The starting design is a nanobody modelled against a DUF3876 domain-containing protein from Bacteroidales, which it meets with all three CDRs and part of its framework.

Target sequence: MFSKFNITDSCSTSTDFSMREITGRWVSREGAPAIRIYRNISRKKGGIRLSLTYNNPLEVCDCTVYNVFGLHYIELYERIEITYDREQEVLHLSAFGEYVRQED

Starting design: AVQLQASGGGFVQPGGSLRLSCAASGFSVSDNDMGWFRQAPGKEREFVSAINWERGRTYYADSVKGRFTISRDNSKNTVYLQMNSLRAEDTATYYCAAQIFDDGTDDYKYYWGQGTQVTVSS

Backbone model:
Amino acid sequence: MFSKFNITDSCSTSTDFSMREITGRWVSREGAPAIRIYRNISRKKGGIRLSLTYNNPLEVCDCTVYNVFGLHYIELYERIEITYDREQEVLHLSAFGEYVRQED
Amino acid sequence: AVQLQASGGGFVQPGGSLRLSCAASGFSVSDNDMGWFRQAPGKEREFVSAINWERGRTYYADSVKGRFTISRDNSKNTVYLQMNSLRAEDTATYYCAAQIFDDGTDDYKYYWGQGTQVTVSS
Repeated sequence: MFSKFNITDSCSTSTDFSMREITGRWVSREGAPAIRIYRNISRKKGGIRLSLTYNNPLEVCDCTVYNVFGLHYIELYERIEITYDREQEVLHLSAFGEYVRQED
Repeated sequence: AVQLQASGGGFVQPGGSLRLSCAASGFSVSDNDMGWFRQAPGKEREFVSAINWERGRTYYADSVKGRFTISRDNSKNTVYLQMNSLRAEDTATYYCAAQIFDDGTDDYKYYWGQGTQVTVSS
């Protein structure tokens, strides 16, 4: 019944989340690289970014966060889907698991 | 102003084909994700297909995979939906949609065309 892209009225998202809701710093519950989601106002296209911070050696990878009619993902070596549980404030990345917001 | 004009609908027998067109103005289809949705009477509007702006990656609802193909022609600022092997359950009004980032709200907004009727009947 429901498609992955659940749009029920004139461009409002009923079960989706806005890019603004997920900006900030996030730490993994499972030892995956820490992430930061942010807006790069200098970019005309692909301005919502996600950076991953790897350790040993320290490396930061930066990529575009896509939102294709409610399907949120990044592209690394594969498509990694992003979902967000607003009530628990848990971000889920399909290849990296659950993240909680890092305050500050 | 953003405008989307869908066309190409009609009556077709099961197993037939149609090609829908969505002419866009007020923005560039090469810069924005574009999609097709459909709504049958008494049902909710449902996702059919989308094409991503950057690399043209395509997405399809499971019910249409292998039968429908989304494409775009950036020079004509137009998106297409080629529908093959049509079935009675494909009968619906088909809507073209655009997803455009709005700096004012720091989020995406959706824009819709008027729709074009597709009727698959024997």

Structures and outcomes alike are computed, not measured: each effect reflects how a model rates a predicted interface. Numbering is sequential along each chain, not by an antibody scheme, and residues belong to the binder unless assigned to the target.

Phe37, Ala50, Ala97, Gln99 and Tyr110 surround target Phe69, while Tyr59 lies against target Val68, Leu71 and Tyr73. Salt bridges join Asp31 to target Lys45, Arg57 to target Glu75, and Asp103 and Asp106 to target Arg39. Each candidate is made from the best design so far, the incumbent.

The first candidate, Gly35Phe, replaces a CDR1 glycine that only grazes target Phe69. It is computed to be strongly unfavorable, and no reliable binding arrangement emerges. A ring here probably takes up space that the target's phenylalanine needs.

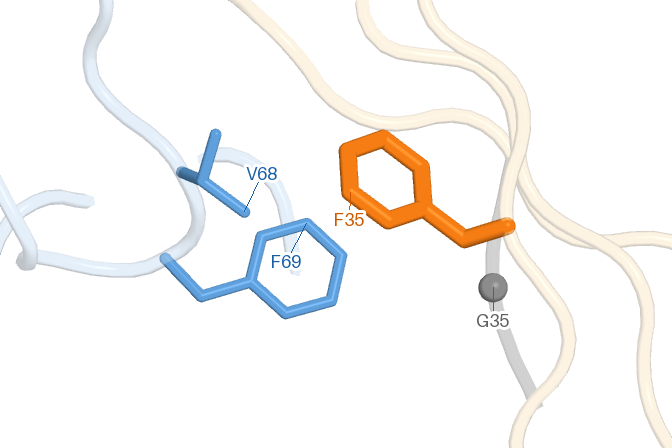
Gly35Phe near target Val68 and Phe69, with the old residue in gray, the new in orange and the target's in blue. Each close-up shows one of several predicted models, with close polar atoms joined by dashes; the description keeps to bonds found in a majority of the models.

Asp31Tyr+Asp107Leu+Tyr110Ile alters, respectively, the salt bridge to target Lys45, a hydrogen bond to the backbone of target Met19, and packing against target Thr13 and Phe69. The computed effect is neutral, so the incumbent stays. In a shifted pose, Tyr31 makes a backbone hydrogen bond with target Lys45, Leu107 touches little, and Ile110 meets target Phe5, Ser12 and Phe69. Gains and losses may cancel.

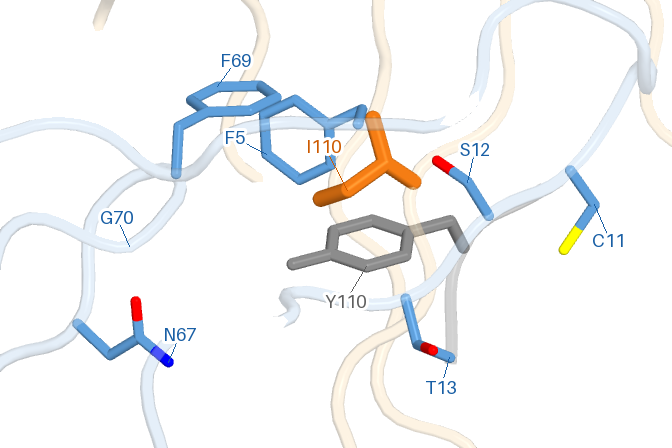
Tyr110Ile with target Phe5, Ser12, Thr13 and Phe69.

Gly35Ile+Asp107Asn+Tyr108Phe changes the glycine beside target Phe69 and CDR3 residues resting on target Ser18, Met19 and Asn67. This combination is computed to be highly unfavorable. The binder cannot be placed with confidence, plausibly because of crowding at position 35, although the other replacements may contribute.

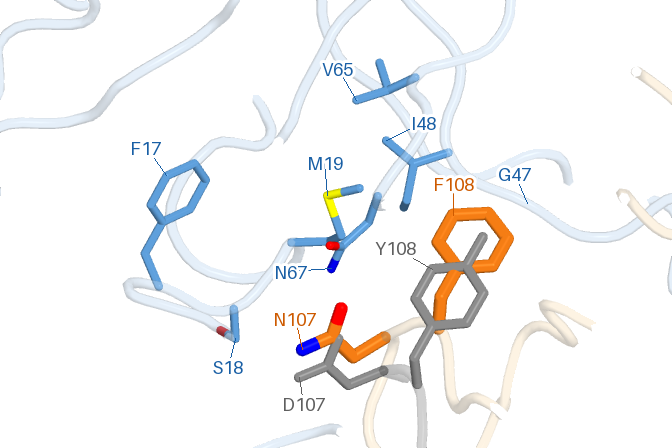
Tyr108Phe and Asp107Asn near target Ser18, Met19 and Asn67.

In Gly35Lys+Phe101Tyr+Asp106Ser, the same glycine changes along with a ring lying on target Arg39 and Ile48 and an acid paired with that arginine. The result is computed to be very unfavorable, with no dependable pose. Lysine would bring both bulk and charge beside target Phe69, a likely but unisolated cause.

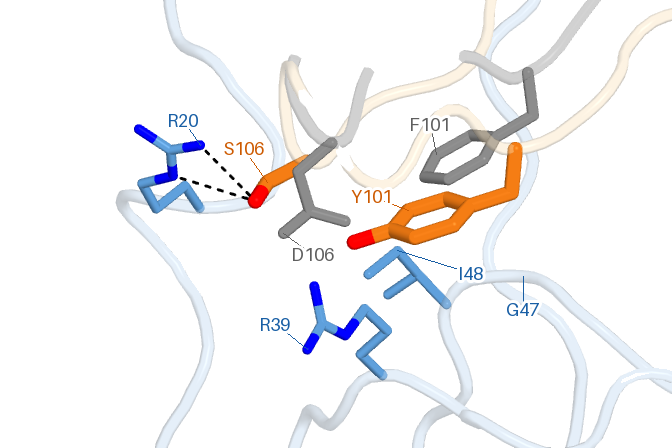
Phe101Tyr and Asp106Ser near target Arg20, Arg39 and Ile48.

Tyr110Asn exchanges the ring against target Thr13 and Phe69 for a small amide. It is computed to be neutral and is not retained. Asn110 still reaches target Phe69 and also meets target Asp9, suggesting that an aromatic side chain is dispensable here.

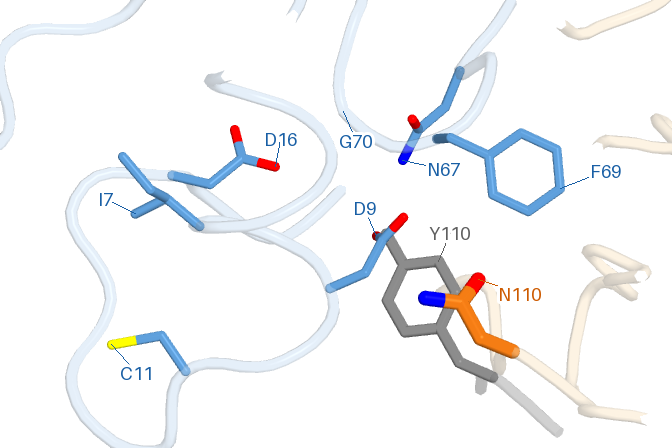
Tyr110Asn with target Asp9 and Phe69.

Asp31Pro+Met34Pro+Tyr110Gly removes that same ring, the acid paired with target Lys45, and a methionine at the fringe of target Phe69. The candidate is computed to be unfavorable. The prolines make only marginal contact, Gly110 makes no lasting contact, and the pose moves, costing Gln99 its hydrogen bond to the side chain of target Asn67. Lost contacts or a proline-distorted CDR1 could each be responsible.

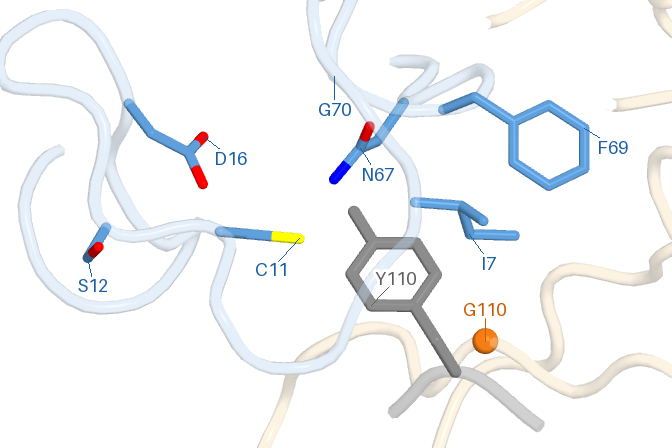
Tyr110Gly near target Ser12, Asn67 and Phe69.

Asp33Asn+Asp103Tyr replaces a CDR1 acid resting on target Val68 and a CDR3 acid paired with target Arg39. Computed to be favorable, it becomes the incumbent. Asn33 hydrogen-bonds to the backbone of target Asn67, while Tyr103 lies along target Arg39 and bonds to the backbone of target Lys44. Unlike carboxylates, both new side chains can donate hydrogen bonds to backbone carbonyls, which may explain the gain.

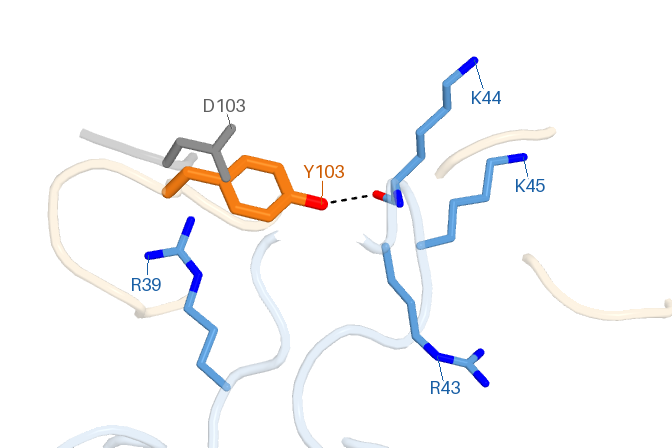
Asp103Tyr with target Arg39 and Lys44.

Glu54Asp shortens a CDR2 acid that touches and hydrogen-bonds to target Tyr66. This replacement is computed to be favorable and is carried forward. Asp54 keeps those interactions, and neighboring Trp53 now also rests on the tyrosine. The shorter side chain may let the loop settle closer.

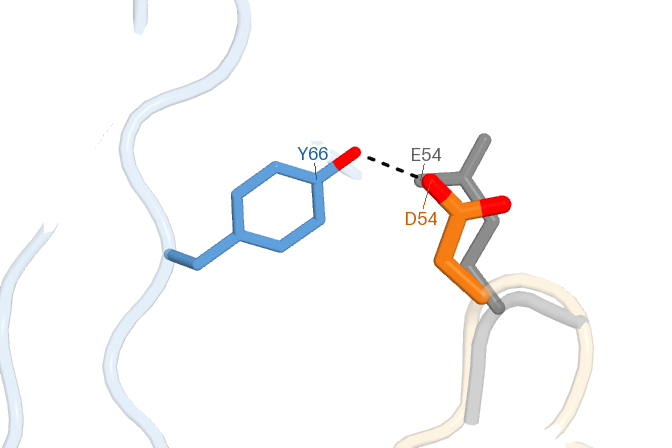
Glu54Asp beside target Tyr66.

Asn33Gln+Phe101Leu+Tyr108Trp lengthens the amide bonded to the backbone of target Asn67 and changes the rings on target Ile48 and Asn67. Together they are computed to be unfavorable. Gln33 preserves the hydrogen bond and Trp108 the packing, but Leu101 has no stable partner. Its disengagement is one possible cause, as is a poorer fit of the enlarged residues.

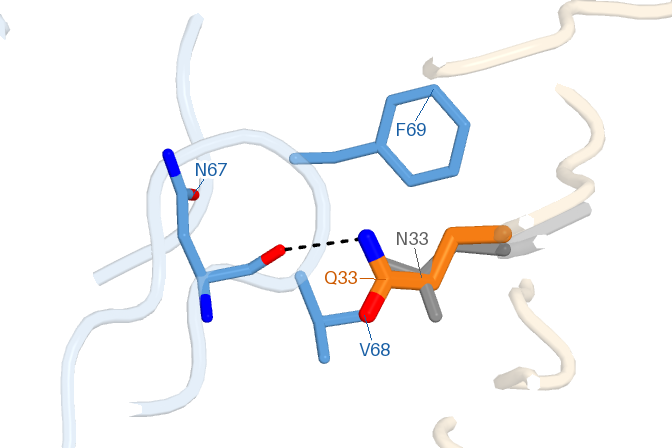
Asn33Gln with target Asn67, Val68 and Phe69.

Gly35Asp+Tyr59His affects the glycine near target Phe69 and the tyrosine that covers target Phe2, Val68 and Leu71 and hydrogen-bonds to target Tyr73. The pair is computed to be strongly unfavorable, leaving the pose uncertain. Burying a carboxylate beside a phenyl ring is probably costly, and histidine may cover the nonpolar patch less well.

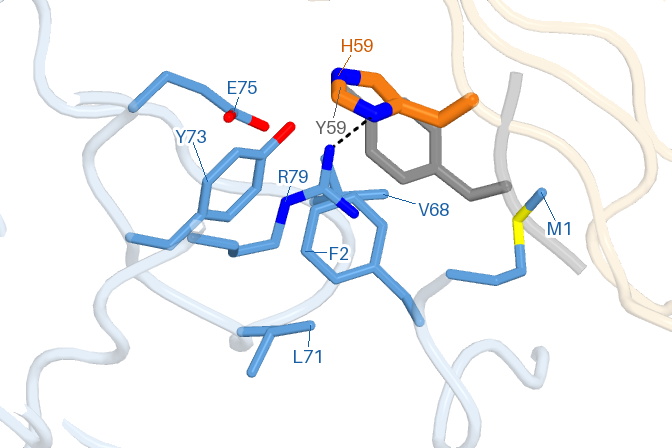
Tyr59His among target Phe2, Val68, Leu71 and Tyr73.

Tyr103Asp restores the original acid in place of the ring contacting target Arg39 and Lys44. The reversal is computed to make essentially no difference, and the incumbent keeps Tyr103. Asp103 regains its salt bridge to target Arg39, apparently a fair exchange. This points to Asn33 as the likelier source of the earlier joint gain.

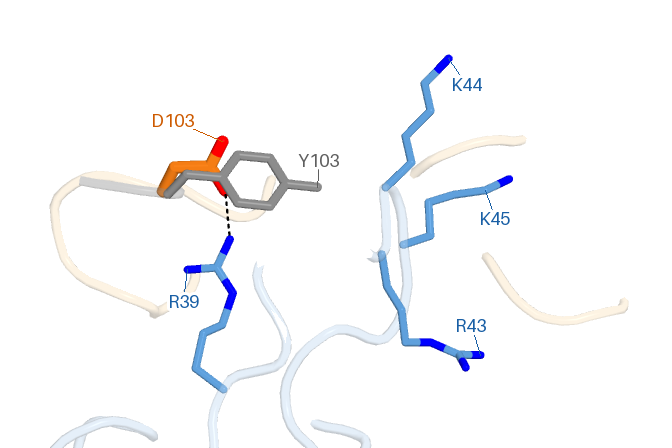
Tyr103Asp with target Arg39 and Lys44.

Asn52Leu+Asp106Tyr+Tyr111Asn changes an acid salt-bridged to target Arg39 and two peripheral residues, Asn52 near target Val68 and Tyr111 near target Ser10. Its effect is computed to be unfavorable. Leu52 meets target Val68, Tyr106 lies on target Arg39 and Ile48, and Asn111 is disengaged. The added packing may not repay the lost salt bridge and the separation of Tyr59 from target Leu71 and Tyr103 from target Arg39.

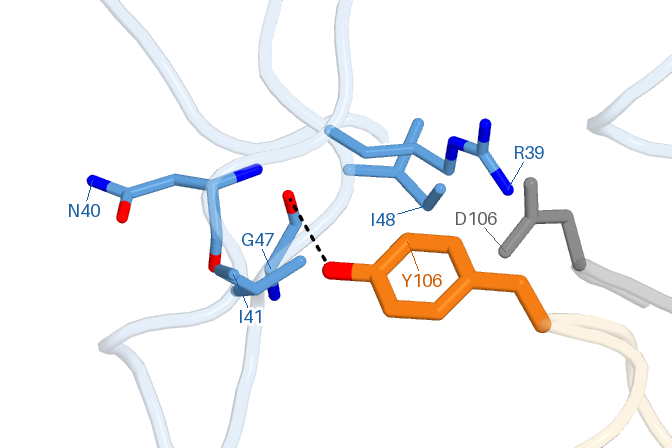
Asp106Tyr near target Arg39 and Ile48, with the old binder laid onto the new pose.

Trp53Ile+Ala97Tyr replaces the indole spanning target Lys45, Gly46 and Tyr66 and the methyl group against target Phe69. It is computed to be severely unfavorable, and no trustworthy complex is predicted. Tyrosine could overfill the space around target Phe69, while isoleucine offers less surface than tryptophan; the effects cannot be separated.

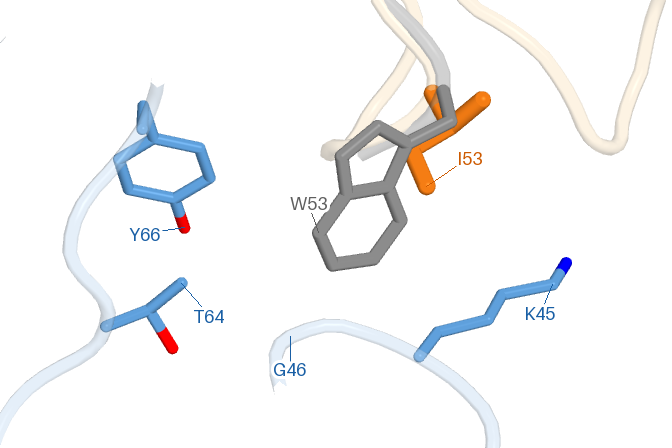
Trp53Ile near target Lys45, Gly46 and Tyr66, with the variant laid onto the earlier design's pose.

Asn33Asp+Gln99Leu replaces amides that both hydrogen-bond to the backbone of target Asn67, with Gln99 also bonding to that residue's side chain and the backbone of target Phe69. The outcome is computed to be unfavorable. The binder shifts, Asp33 scarcely reaches the target, and Leu99 only rests against target Asn67 and Phe69. Neither side chain can donate a hydrogen bond, which likely accounts for the decline.

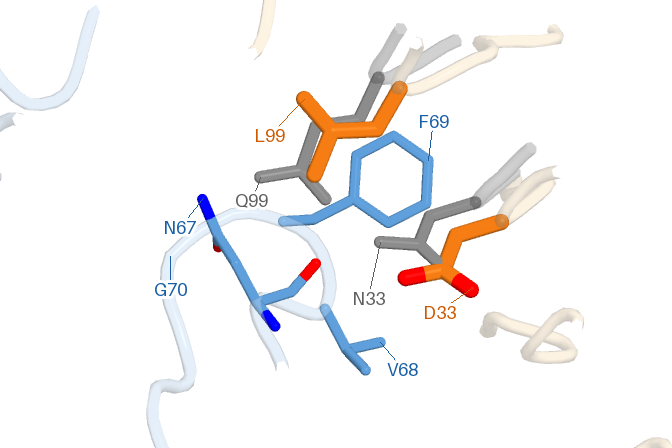
Gln99Leu and Asn33Asp with target Asn67, Val68 and Phe69.

Gln99Trp+Tyr103Trp+Thr105Tyr enlarges that glutamine, the tyrosine on target Arg39 and Lys44, and a threonine with a backbone hydrogen bond to target Arg20. This set is computed to be highly unfavorable. Trp99 still bonds to target Asn67 but not Phe69, Trp103 lies on target Arg39 and Ile41 without the bond to Lys44, and Tyr105 keeps the backbone bond. Added bulk may drive the accompanying pose change, which separates Phe47 and Tyr59 from target Phe2.

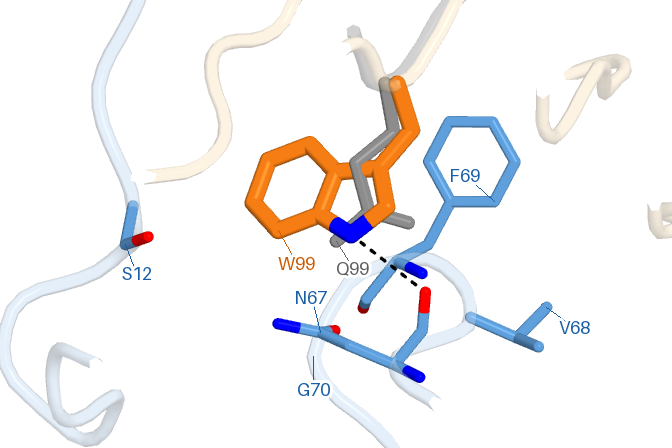
Gln99Trp with target Asn67, Val68 and Phe69.

Asn33Phe+Tyr103Phe removes the groups that hydrogen-bond to the target backbone at Asn67 and Lys44. The candidate is computed to be strongly unfavorable. Phe33 lies across target Asn67, Val68 and Phe69, Phe103 moves to target Arg43 and Gly46, and CDR2 loses some packing. Nonpolar contact appears to be a poor substitute for these polar interactions.

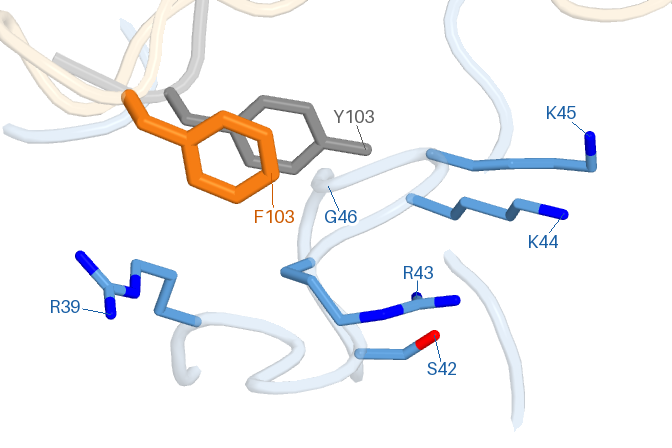
Tyr103Phe near target Arg39, Arg43, Lys44 and Gly46.

Asn52Asp+Thr105Tyr+Asp106Glu changes an amide skirting target Tyr66, Val68 and Tyr73, the threonine bonded to target Arg20, and the acid paired with target Arg39. It is computed to be favorable and takes over as incumbent. Asp52 remains peripheral, Tyr105 keeps the backbone bond, and Glu106 leaves target Arg39 to lie against target Arg20. Elsewhere, Arg57 bonds to target Tyr73, Asp107 bonds to the backbone of target Met19, and Phe101 regains target Arg39. The benefit may lie in these indirect adjustments, and no single replacement can be credited.

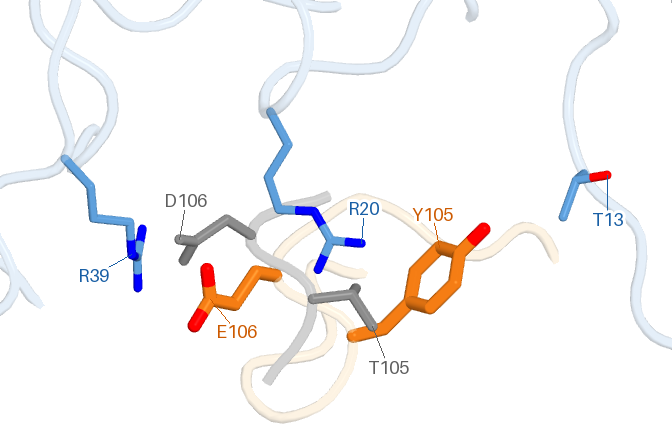
Asp106Glu and Thr105Tyr with target Thr13, Arg20 and Arg39.

Gly35Arg+Tyr108Glu puts charges in place of the glycine near target Phe69 and the ring on target Asn67. The pair is computed to be very unfavorable and yields no credible pose. Arginine probably cannot fit at position 35, though losing the ring may also matter.

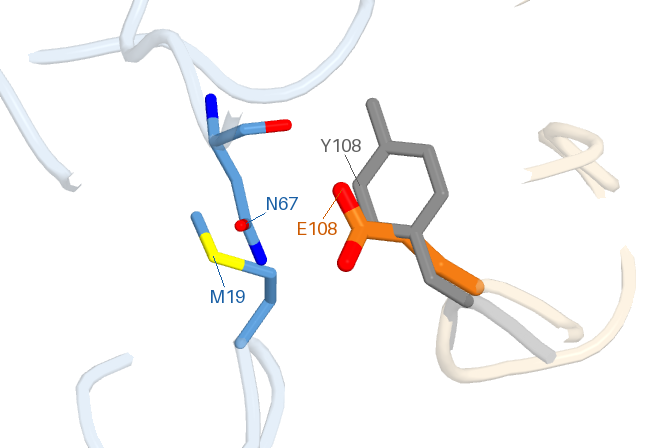
Tyr108Glu near target Met19 and Asn67, with the variant laid onto the earlier design's pose.

The best design overall is Asp33Asn+Asn52Asp+Glu54Asp+Asp103Tyr+Thr105Tyr+Asp106Glu. It is computed to be far more favorable than the start, with a confidently predicted interface.

Final design: AVQLQASGGGFVQPGGSLRLSCAASGFSVSDNNMGWFRQAPGKEREFVSAIDWDRGRTYYADSVKGRFTISRDNSKNTVYLQMNSLRAEDTATYYCAAQIFDYGYEDYKYYWGQGTQVTVSS

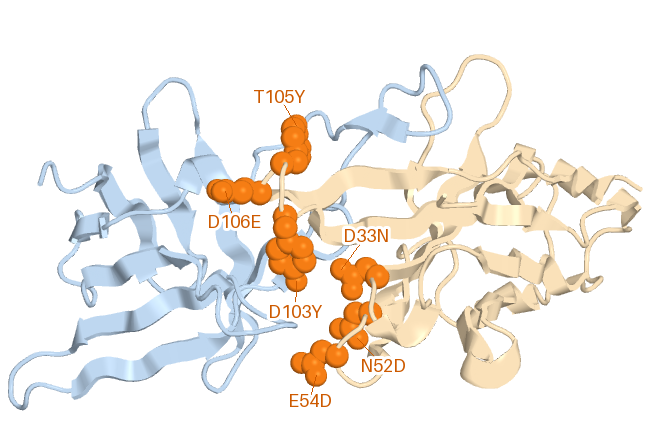
The final complex, with the target in pale blue, the binder in pale orange and side chains that differ from the start as orange spheres.

The predictions favor a binder built around the target's Tyr66 to Phe69 segment. Phe37, Ala50, Ala97 and Tyr110 enclose target Phe69, with Gly35 apparently leaving it room, while the amides of Asn33 and Gln99 hydrogen-bond to the segment's backbone. In CDR2, they favor a short acid at position 54 against target Tyr66, alongside the broad rings of Trp53 and Tyr59, although those rings are changed only in combination. Framework residues Phe47 and Trp112 cover the target's nonpolar N-terminal side chains.

There is more latitude in parts of CDR3: position 103 accepts tyrosine or aspartate beside target Arg39, and position 110 tolerates asparagine or, in combination, isoleucine. The predictions argue most consistently against adding a side chain at position 35. On the less direct evidence of combined replacements, they also disfavor bulk at positions 97 and 99, prolines in CDR1, and trading the amides at positions 33 and 99 for nonpolar packing.